# Design review: a helical minibinder for an Enterococcus HxlR-type protein

The chemical problem at this site is to cover nonpolar helix surfaces while accommodating the charged and polar groups scattered among them. The target was an HTH hxlR-type domain-containing protein from Enterococcus, possibly a single domain of it, and the binder was an 84-residue minibinder.

Target sequence: MQDVIKGKWKSPILQYLDTGSKRPKELLDLCAGISTKVMKEQLTQLKEDGLIERIVFPEEVPVKVEYSLTVYGKQFIPLLHQLCEIGEAHAKKHDLAIKKTNYS

Starting binder: MIREMLRLVERAMRGFERERGRDPERVYRREARRLREEGSRDSRFFLFLLKEIFREAKEFGRKNIRRATLIVFQAFYFRLERML

Predicted starting complex, target first:
């Protein structure tokens, strides 16, 4: 039940990976407020969904692991952005009317 | 209100999450019916968003519709939560 809301973190993870592959610790630092446990869960789910892949660099000392967008994951990013902008714009329009605020 | 939109998004996410391997169009129709019956301004907005999100999710193929829809709603939840 709680993992549905934890899935909110998938979007920022995917967007950060759009700039290049990243280590789990880099993603953890970039996603302020996420716990290590939740990050691992989301990375596993994104990999199972085919949106990211886990890349191991065994020749590095210590062994290096990074995550990267798949081809499918890269194609998903623009659609995700567009749909969220539409929803956010509508939500802001109505929230501003209720609060009688403009800029600030 | 942003909090009402968060509740509507969460409800939709839970509906799609529960329907593993089943017909995501059935989940869509059930959520759409509920939103029409509620009729509030927020429910009407969310019905519009649900239609757009589900339509776009279909572009990812039938086996991916549920997961694509879920991820978009989860992303929307993240954005709405940051607006509080």
């Amino acid at each position: 039940m709680q993992d549905v809301i934890k899935g909110k973190w998938k979007s920022p993870i995917l967007q950060y990976l759009d700039t290049g592959s990243k280590r789990p610790k880099e993603l953890l630092d970039l996603c302020a407020g996420i716990s290590t446990k939740v990050m691992k869960e989301q990375l596993t789910q994104l990999k199972e969904d085919g949106l990211i892949e886990r890349i191991v660099f065994p020749e590095e000392v210590p062994v290096k692991v990074e995550y990267s967008l798949t081809v499918y994951g890269k194609q998903f990013i623009p659609l995700l952005h567009q749909l969220c902008e539409i929803g956010e714009a509508h939500a802001k329009k109505h929230d501003l009317a209720i609060k009688k605020t403009n800029y600030s | 209100m942003i909090r009402e939109m968060l509740r509507l998004v969460e409800r939709a996410m839970r509906g799609f999450e529960r329907e593993r391997g089943r017909d995501p169009e059935r989940v869509y129709r059930r959520e759409a019916r509920r939103l029409r019956e509620e009729g509030s301004r927020d429910s009407r907005f969310f019905l519009f968003l649900l239609k757009e999100i589900f339509r776009e999710a279909k572009e990812f193929g039938r086996k991916n519709i549920r997961r694509a829809t879920l991820i978009v709603f989860q992303a929307f939840y993240f954005r709405l939560e940051r607006m509080l």

Nothing here was measured: all structures and effects on binding came from computation.

In the starting model, binder helix 1 met the target's N-terminus, helix 3 ran along the target's Tyr72 to His94 stretch, and helix 4 touched both regions. Each trial changed the reference, meaning the best binder so far.

## Trial 1: Ile53Thr/Phe78Tyr

Ile53Thr/Phe78Tyr greatly improved predicted binding and became the reference. On helix 3, the smaller Thr53 kept isoleucine's contact with target Leu83. On helix 4, Tyr78 retained phenylalanine's contacts with target Lys8, Trp9 and Pro12 and also reached Ser11. A ring bearing a hydroxyl plausibly suits this partly polar patch, although neither change was tested alone.

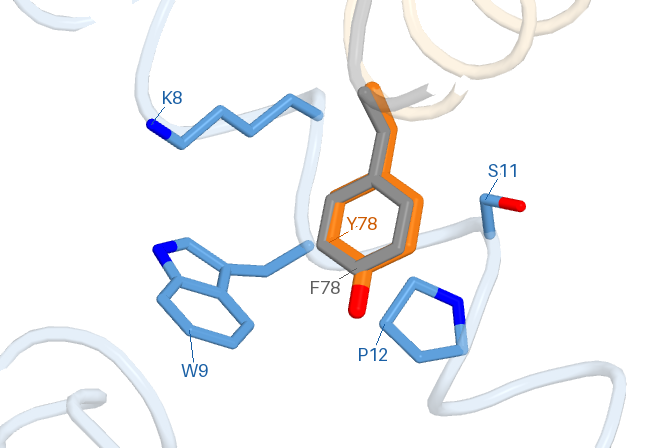
Phe78Tyr beside target Lys8, Trp9, Ser11 and Pro12, with the old side chain gray, the new one orange and target residues blue. Here and below, any dashes link polar atoms that lie close in one sampled model; some don't hold up in repeat predictions, and the text doesn't count them.

## Trial 2: Met5Gln/Tyr78Glu

Predicted affinity fell sharply with Met5Gln/Tyr78Glu, and the binder could not be placed reliably. Met5, on helix 1, had only grazed target His90, whereas Tyr78 had covered the patch around target Trp9. Exchanging that ring for a carboxylate is the likelier cause.

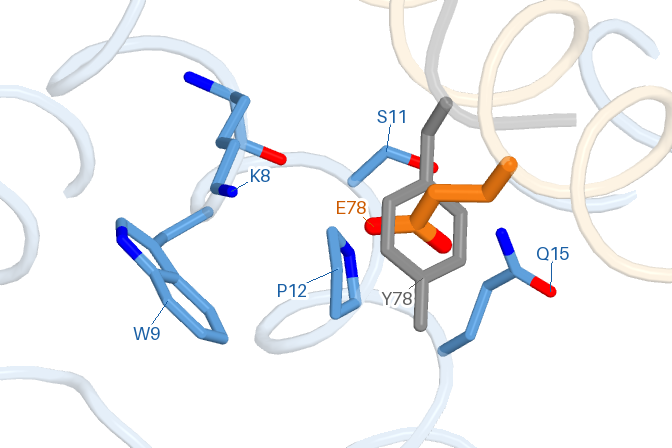
Tyr78Glu with target Lys8, Trp9, Ser11 and Pro12.

## Trial 3: Gln74His/Phe76Lys

Gln74His/Phe76Lys was computed to be strongly unfavorable, leaving the binding geometry uncertain. On helix 4, Gln74 had hydrogen-bonded to the backbone of target Val4, and Phe76 had lain against target Cys84 and Gly87. Histidine may lack the reach for that bond, and lysine would put a charge on a nonpolar surface.

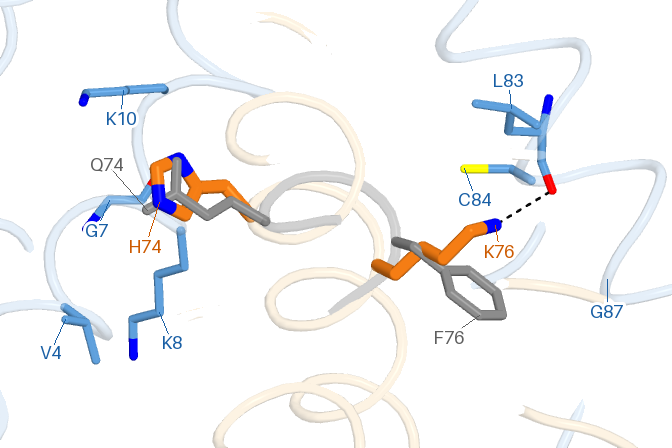
Gln74His/Phe76Lys with target Val4, Gly7, Cys84 and Gly87.

## Trial 4: Asp42Phe/Glu81Gln

Asp42Phe/Glu81Gln was predicted to destabilize the complex severely, and no dependable arrangement emerged. Asp42, on helix 3, had been at the fringe of target His90, while Glu81, on helix 4, had formed a salt bridge with target Lys8. Either the lost charge pair or the added bulk could have been responsible.

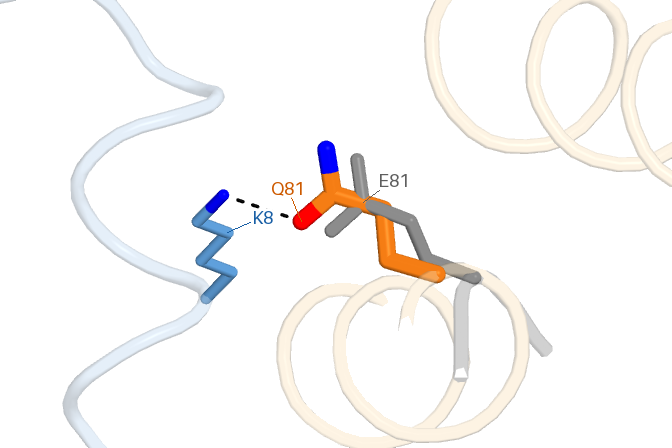
Glu81Gln near target Lys8.

## Trial 5: Ile71Leu/Gln74Ser

Ile71Leu/Gln74Ser left predicted binding essentially unchanged, so the reference stood. On helix 4, Leu71 kept isoleucine's contact with target Phe76 and added Lys10, Leu14 and Leu51. The short Ser74 hydrogen-bonded to the target backbone at Gly7 instead of Val4, and binder Arg14 lost its bond to the backbone of target Met1. Gains and losses may have cancelled.

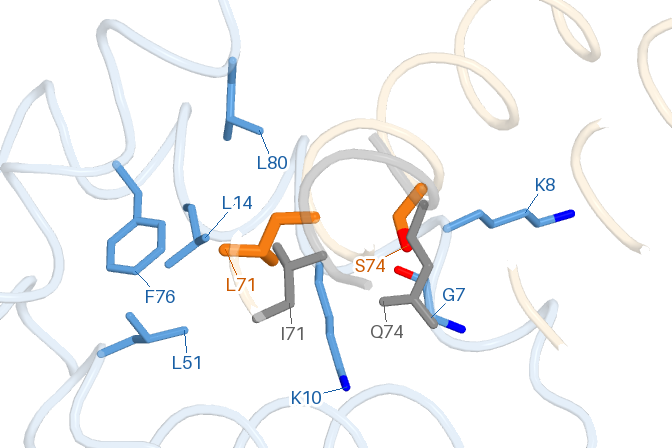
Ile71Leu/Gln74Ser among target Gly7, Lys10, Leu14, Leu51 and Phe76.

## Trial 6: Thr53Ile/Gln74Asn

With Thr53Ile/Gln74Asn, predicted binding was greatly reduced and the binder's position became unreliable. The pair restored the original isoleucine at the position facing target Leu83 and shortened the amide that had reached the backbone of target Val4. Either could have contributed.

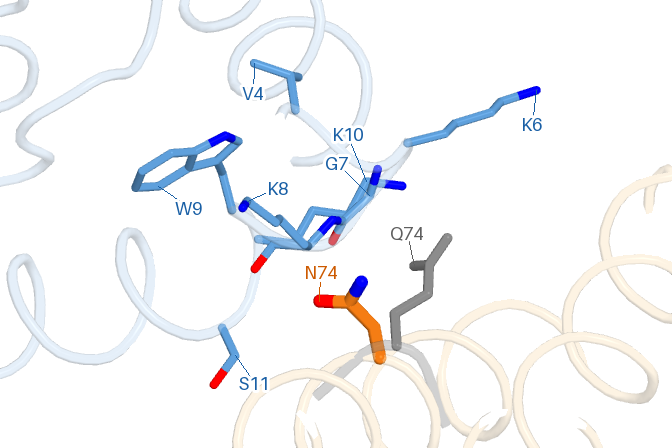
Gln74Asn near target Val4 and Gly7.

## Trial 7: Met13Arg

Met13Arg alone caused a steep fall in predicted affinity, with no trustworthy model of the complex. Met13, on helix 1, had rested against target Val4 and Ile5. Those aliphatic side chains suit methionine but probably cannot compensate for burying arginine's charge.

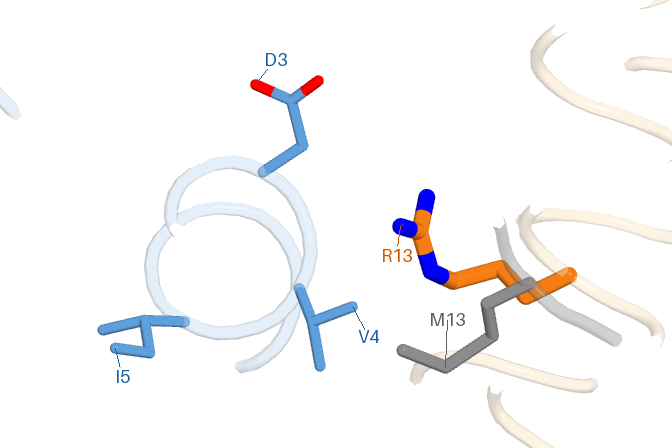
Met13Arg beside target Val4 and Ile5.

## Trial 8: Arg67Ser

Arg67Ser was predicted to stabilize the complex and was carried forward. On helix 4, Arg67 had formed a salt bridge with target Asp49, which serine merely touched. New contacts appeared nearby: binder Phe60 with target Gln75, binder Asn64 with target Tyr72, and binder Ile71 with target Lys10. The smaller side chain may have let this end settle closer, outweighing the lost charge pair.

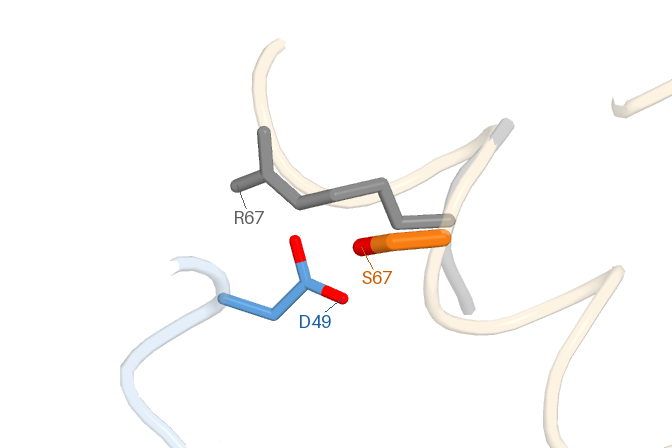
Arg67Ser next to target Asp49.

## Trial 9: Tyr77Glu

Tyr77Glu greatly reduced predicted binding, and the binder had no well-defined placement. Tyr77, on helix 4, had leaned on target Ile5 and Lys8. Glutamate could in principle pair with the lysine, so the result suggests that the ring's nonpolar surface mattered more.

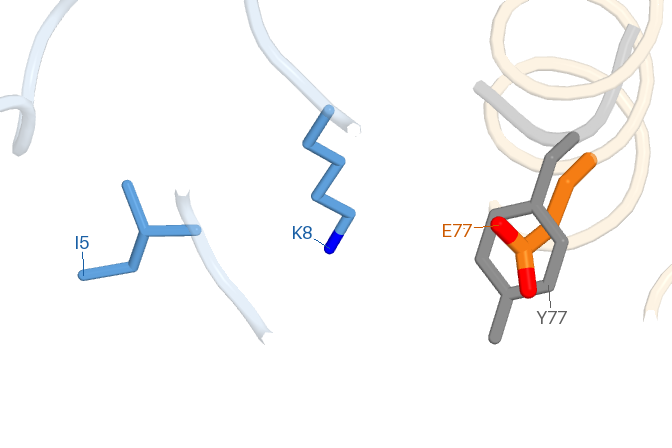
Tyr77Glu beside target Ile5 and Lys8.

## Trial 10: Thr53Phe/Asn64Asp

The pair Thr53Phe/Asn64Asp was computed to be highly unfavorable. Phe53 still touched target Leu83, but loop residue 64 lost its contact with target Tyr72, and binder Arg14 let go of target Met1. A large ring in threonine's place may have disturbed the fit, though the new charge could also have contributed.

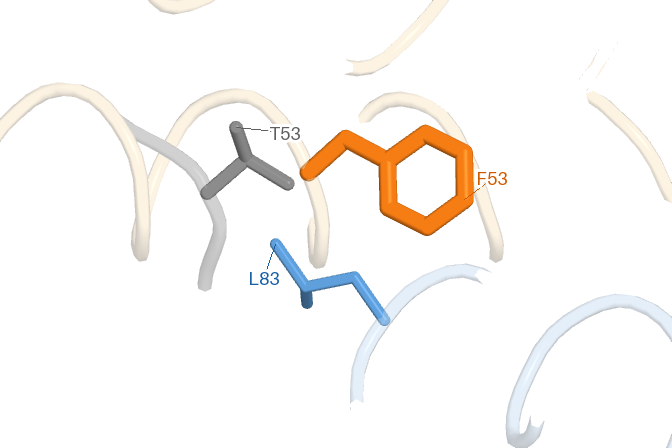
Thr53Phe against target Leu83.

## Trial 11: Arg41Glu/Tyr78Glu

Predicted affinity dropped steeply for Arg41Glu/Tyr78Glu. On helix 3, Glu41 gave up arginine's contact with target His94. Glu78 only brushed target Lys8 and Pro12, leaving Trp9 and Ser11. This echoed trial 2 and pointed to a need for the ring, although Tyr78Glu was again paired with another change.

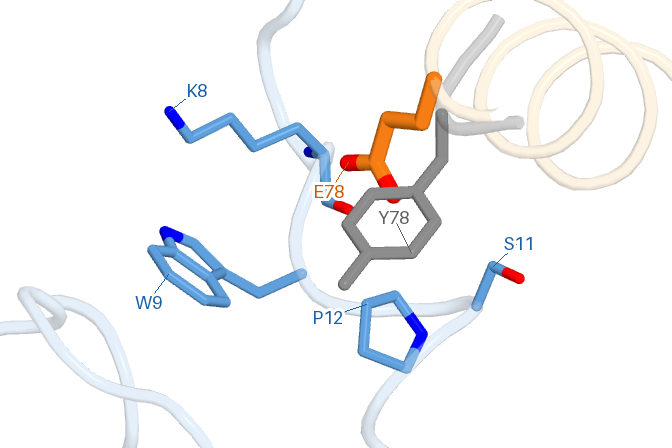
Tyr78Glu with target Lys8, Trp9, Ser11 and Pro12.

## Trial 12: Arg41Ile/Gln74Leu

Arg41Ile/Gln74Leu was predicted to destabilize the complex substantially. Ile41 scarcely reached target His94, which arginine had contacted. Leu74 lay against target Val4 and Gly7, but its side chain could not make glutamine's hydrogen bond. The binder shifted, and its Glu10 and Met13 left target Ile5, suggesting that nonpolar contact was a poor substitute.

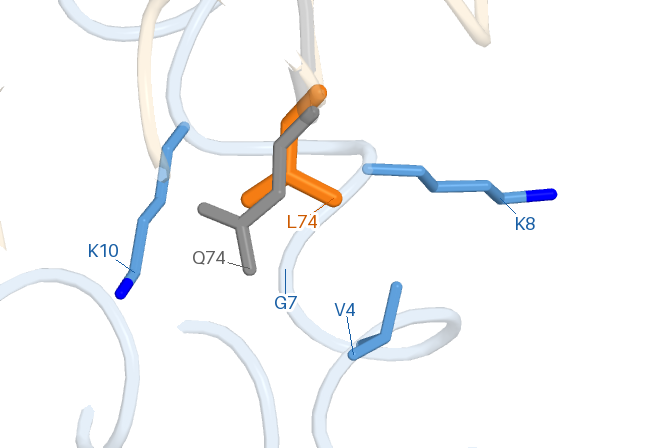
Gln74Leu beside target Val4 and Gly7.

## Trial 13: Leu49Phe/Gly61Asp

Predicted affinity rose with Leu49Phe/Gly61Asp, which became the reference. On helix 3, Phe49 kept leucine's contact with target Leu83 and extended to Gly87, where the absent side chain leaves room for a ring. Loop residue 61 had made no consistent contact as glycine, but as aspartate it hydrogen-bonded to target Tyr72, while binder Asn64 lost contact there. Both changes plausibly helped, but their shares are unknown.

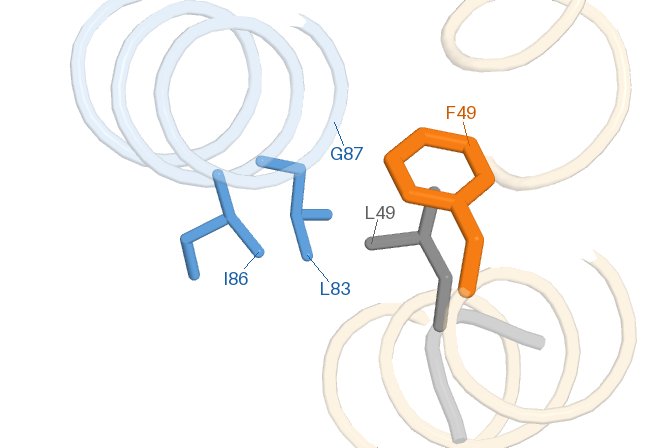
Leu49Phe with target Leu83, Ile86 and Gly87.

## Trial 14: Glu10Lys/Gln74Asn

Glu10Lys/Gln74Asn lowered predicted affinity greatly. On helix 1, Lys10 kept glutamate's contact with target Ile5 and added Val4. Asn74 bonded to the target backbone at Gly7 rather than Val4, and binder Met13 lost target Ile5. The shorter amide may have altered the fit, or the charge reversal may have been costly near the target's lysines.

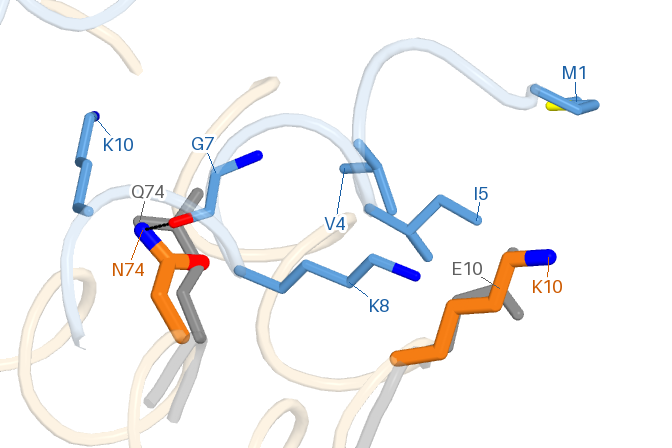
Glu10Lys/Gln74Asn near target Val4, Ile5 and Gly7.

## Trial 15: Glu10Ala/Gln74Asn

Predicted binding was also much reduced by Glu10Ala/Gln74Asn. Ala10 no longer reached target Ile5, and Asn74 moved its hydrogen bonding to the backbone of target Lys8 and Ser11. Binder Tyr77 lost target Lys8, and binder Tyr78 lost target Trp9. Asparagine was common to three unfavorable pairs, which casts suspicion on it without isolating it.

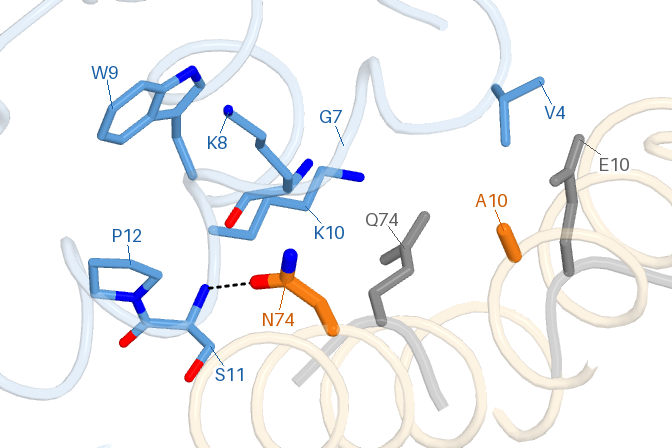
Glu10Ala/Gln74Asn with target Val4, Lys8, Trp9 and Ser11.

## Trial 16: Phe45Ile/Gln74Ser

Phe45Ile/Gln74Ser reduced predicted binding, though less drastically. On helix 3, Ile45 kept phenylalanine's contact with target His90 but exchanged Gly87 for Ala91 and His94. Ser74 again bonded to the backbone of target Gly7 instead of Val4. Since serine was tolerated in trial 5, either losing the ring hurt here or Leu71 had compensated there.

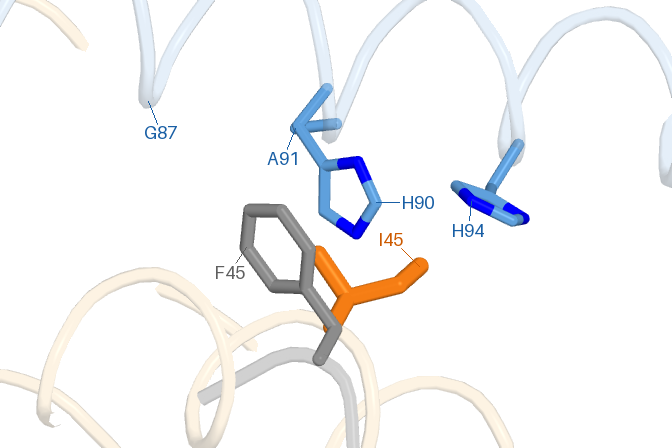
Phe45Ile with target Gly87, His90, Ala91 and His94.

## The final design and what the target favors

The best design came from trial 13 and carried Leu49Phe/Ile53Thr/Gly61Asp/Arg67Ser/Phe78Tyr. Its predicted binding was greatly improved over the start, and its interface was modelled with confidence.

Final binder: MIREMLRLVERAMRGFERERGRDPERVYRREARRLREEGSRDSRFFLFFLKETFREAKEFDRKNIRSATLIVFQAFYYRLERML

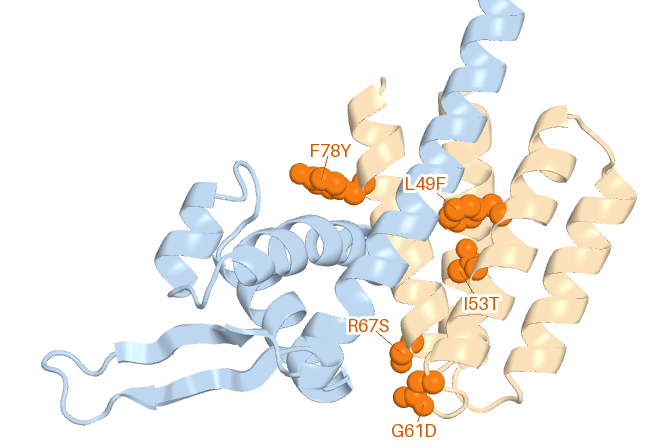
The final complex, with the target pale blue, the binder pale orange and side chains that differ from the start as orange spheres.

At the target's N-terminal end, the predictions favored nonpolar cover: binder Met13 against target Val4 and Ile5, and binder Tyr77 and Tyr78 over the patch from target Ile5 to Pro12. Binder Gln74 supplied a hydrogen bond to the backbone of target Val4, and no variant replacing it improved on the reference. Binder Glu81 paired with target Lys8.

Along the opposite stretch, the favored design placed phenylalanines at binder positions 45, 49 and 76 around target Gly87, a small threonine at 53 against target Leu83, and a hydrogen-bond acceptor at 61 for target Tyr72. At binder position 67, serine was preferred to arginine despite the lost salt bridge.

The clearest things to avoid, according to the predictions, were arginine at binder position 13 and glutamate at 77, each tested alone. Paired changes also argued, less conclusively, against glutamate at 78, lysine at 76, a bulky ring at 53, asparagine, histidine or leucine at 74, and giving up Arg41 or Glu81.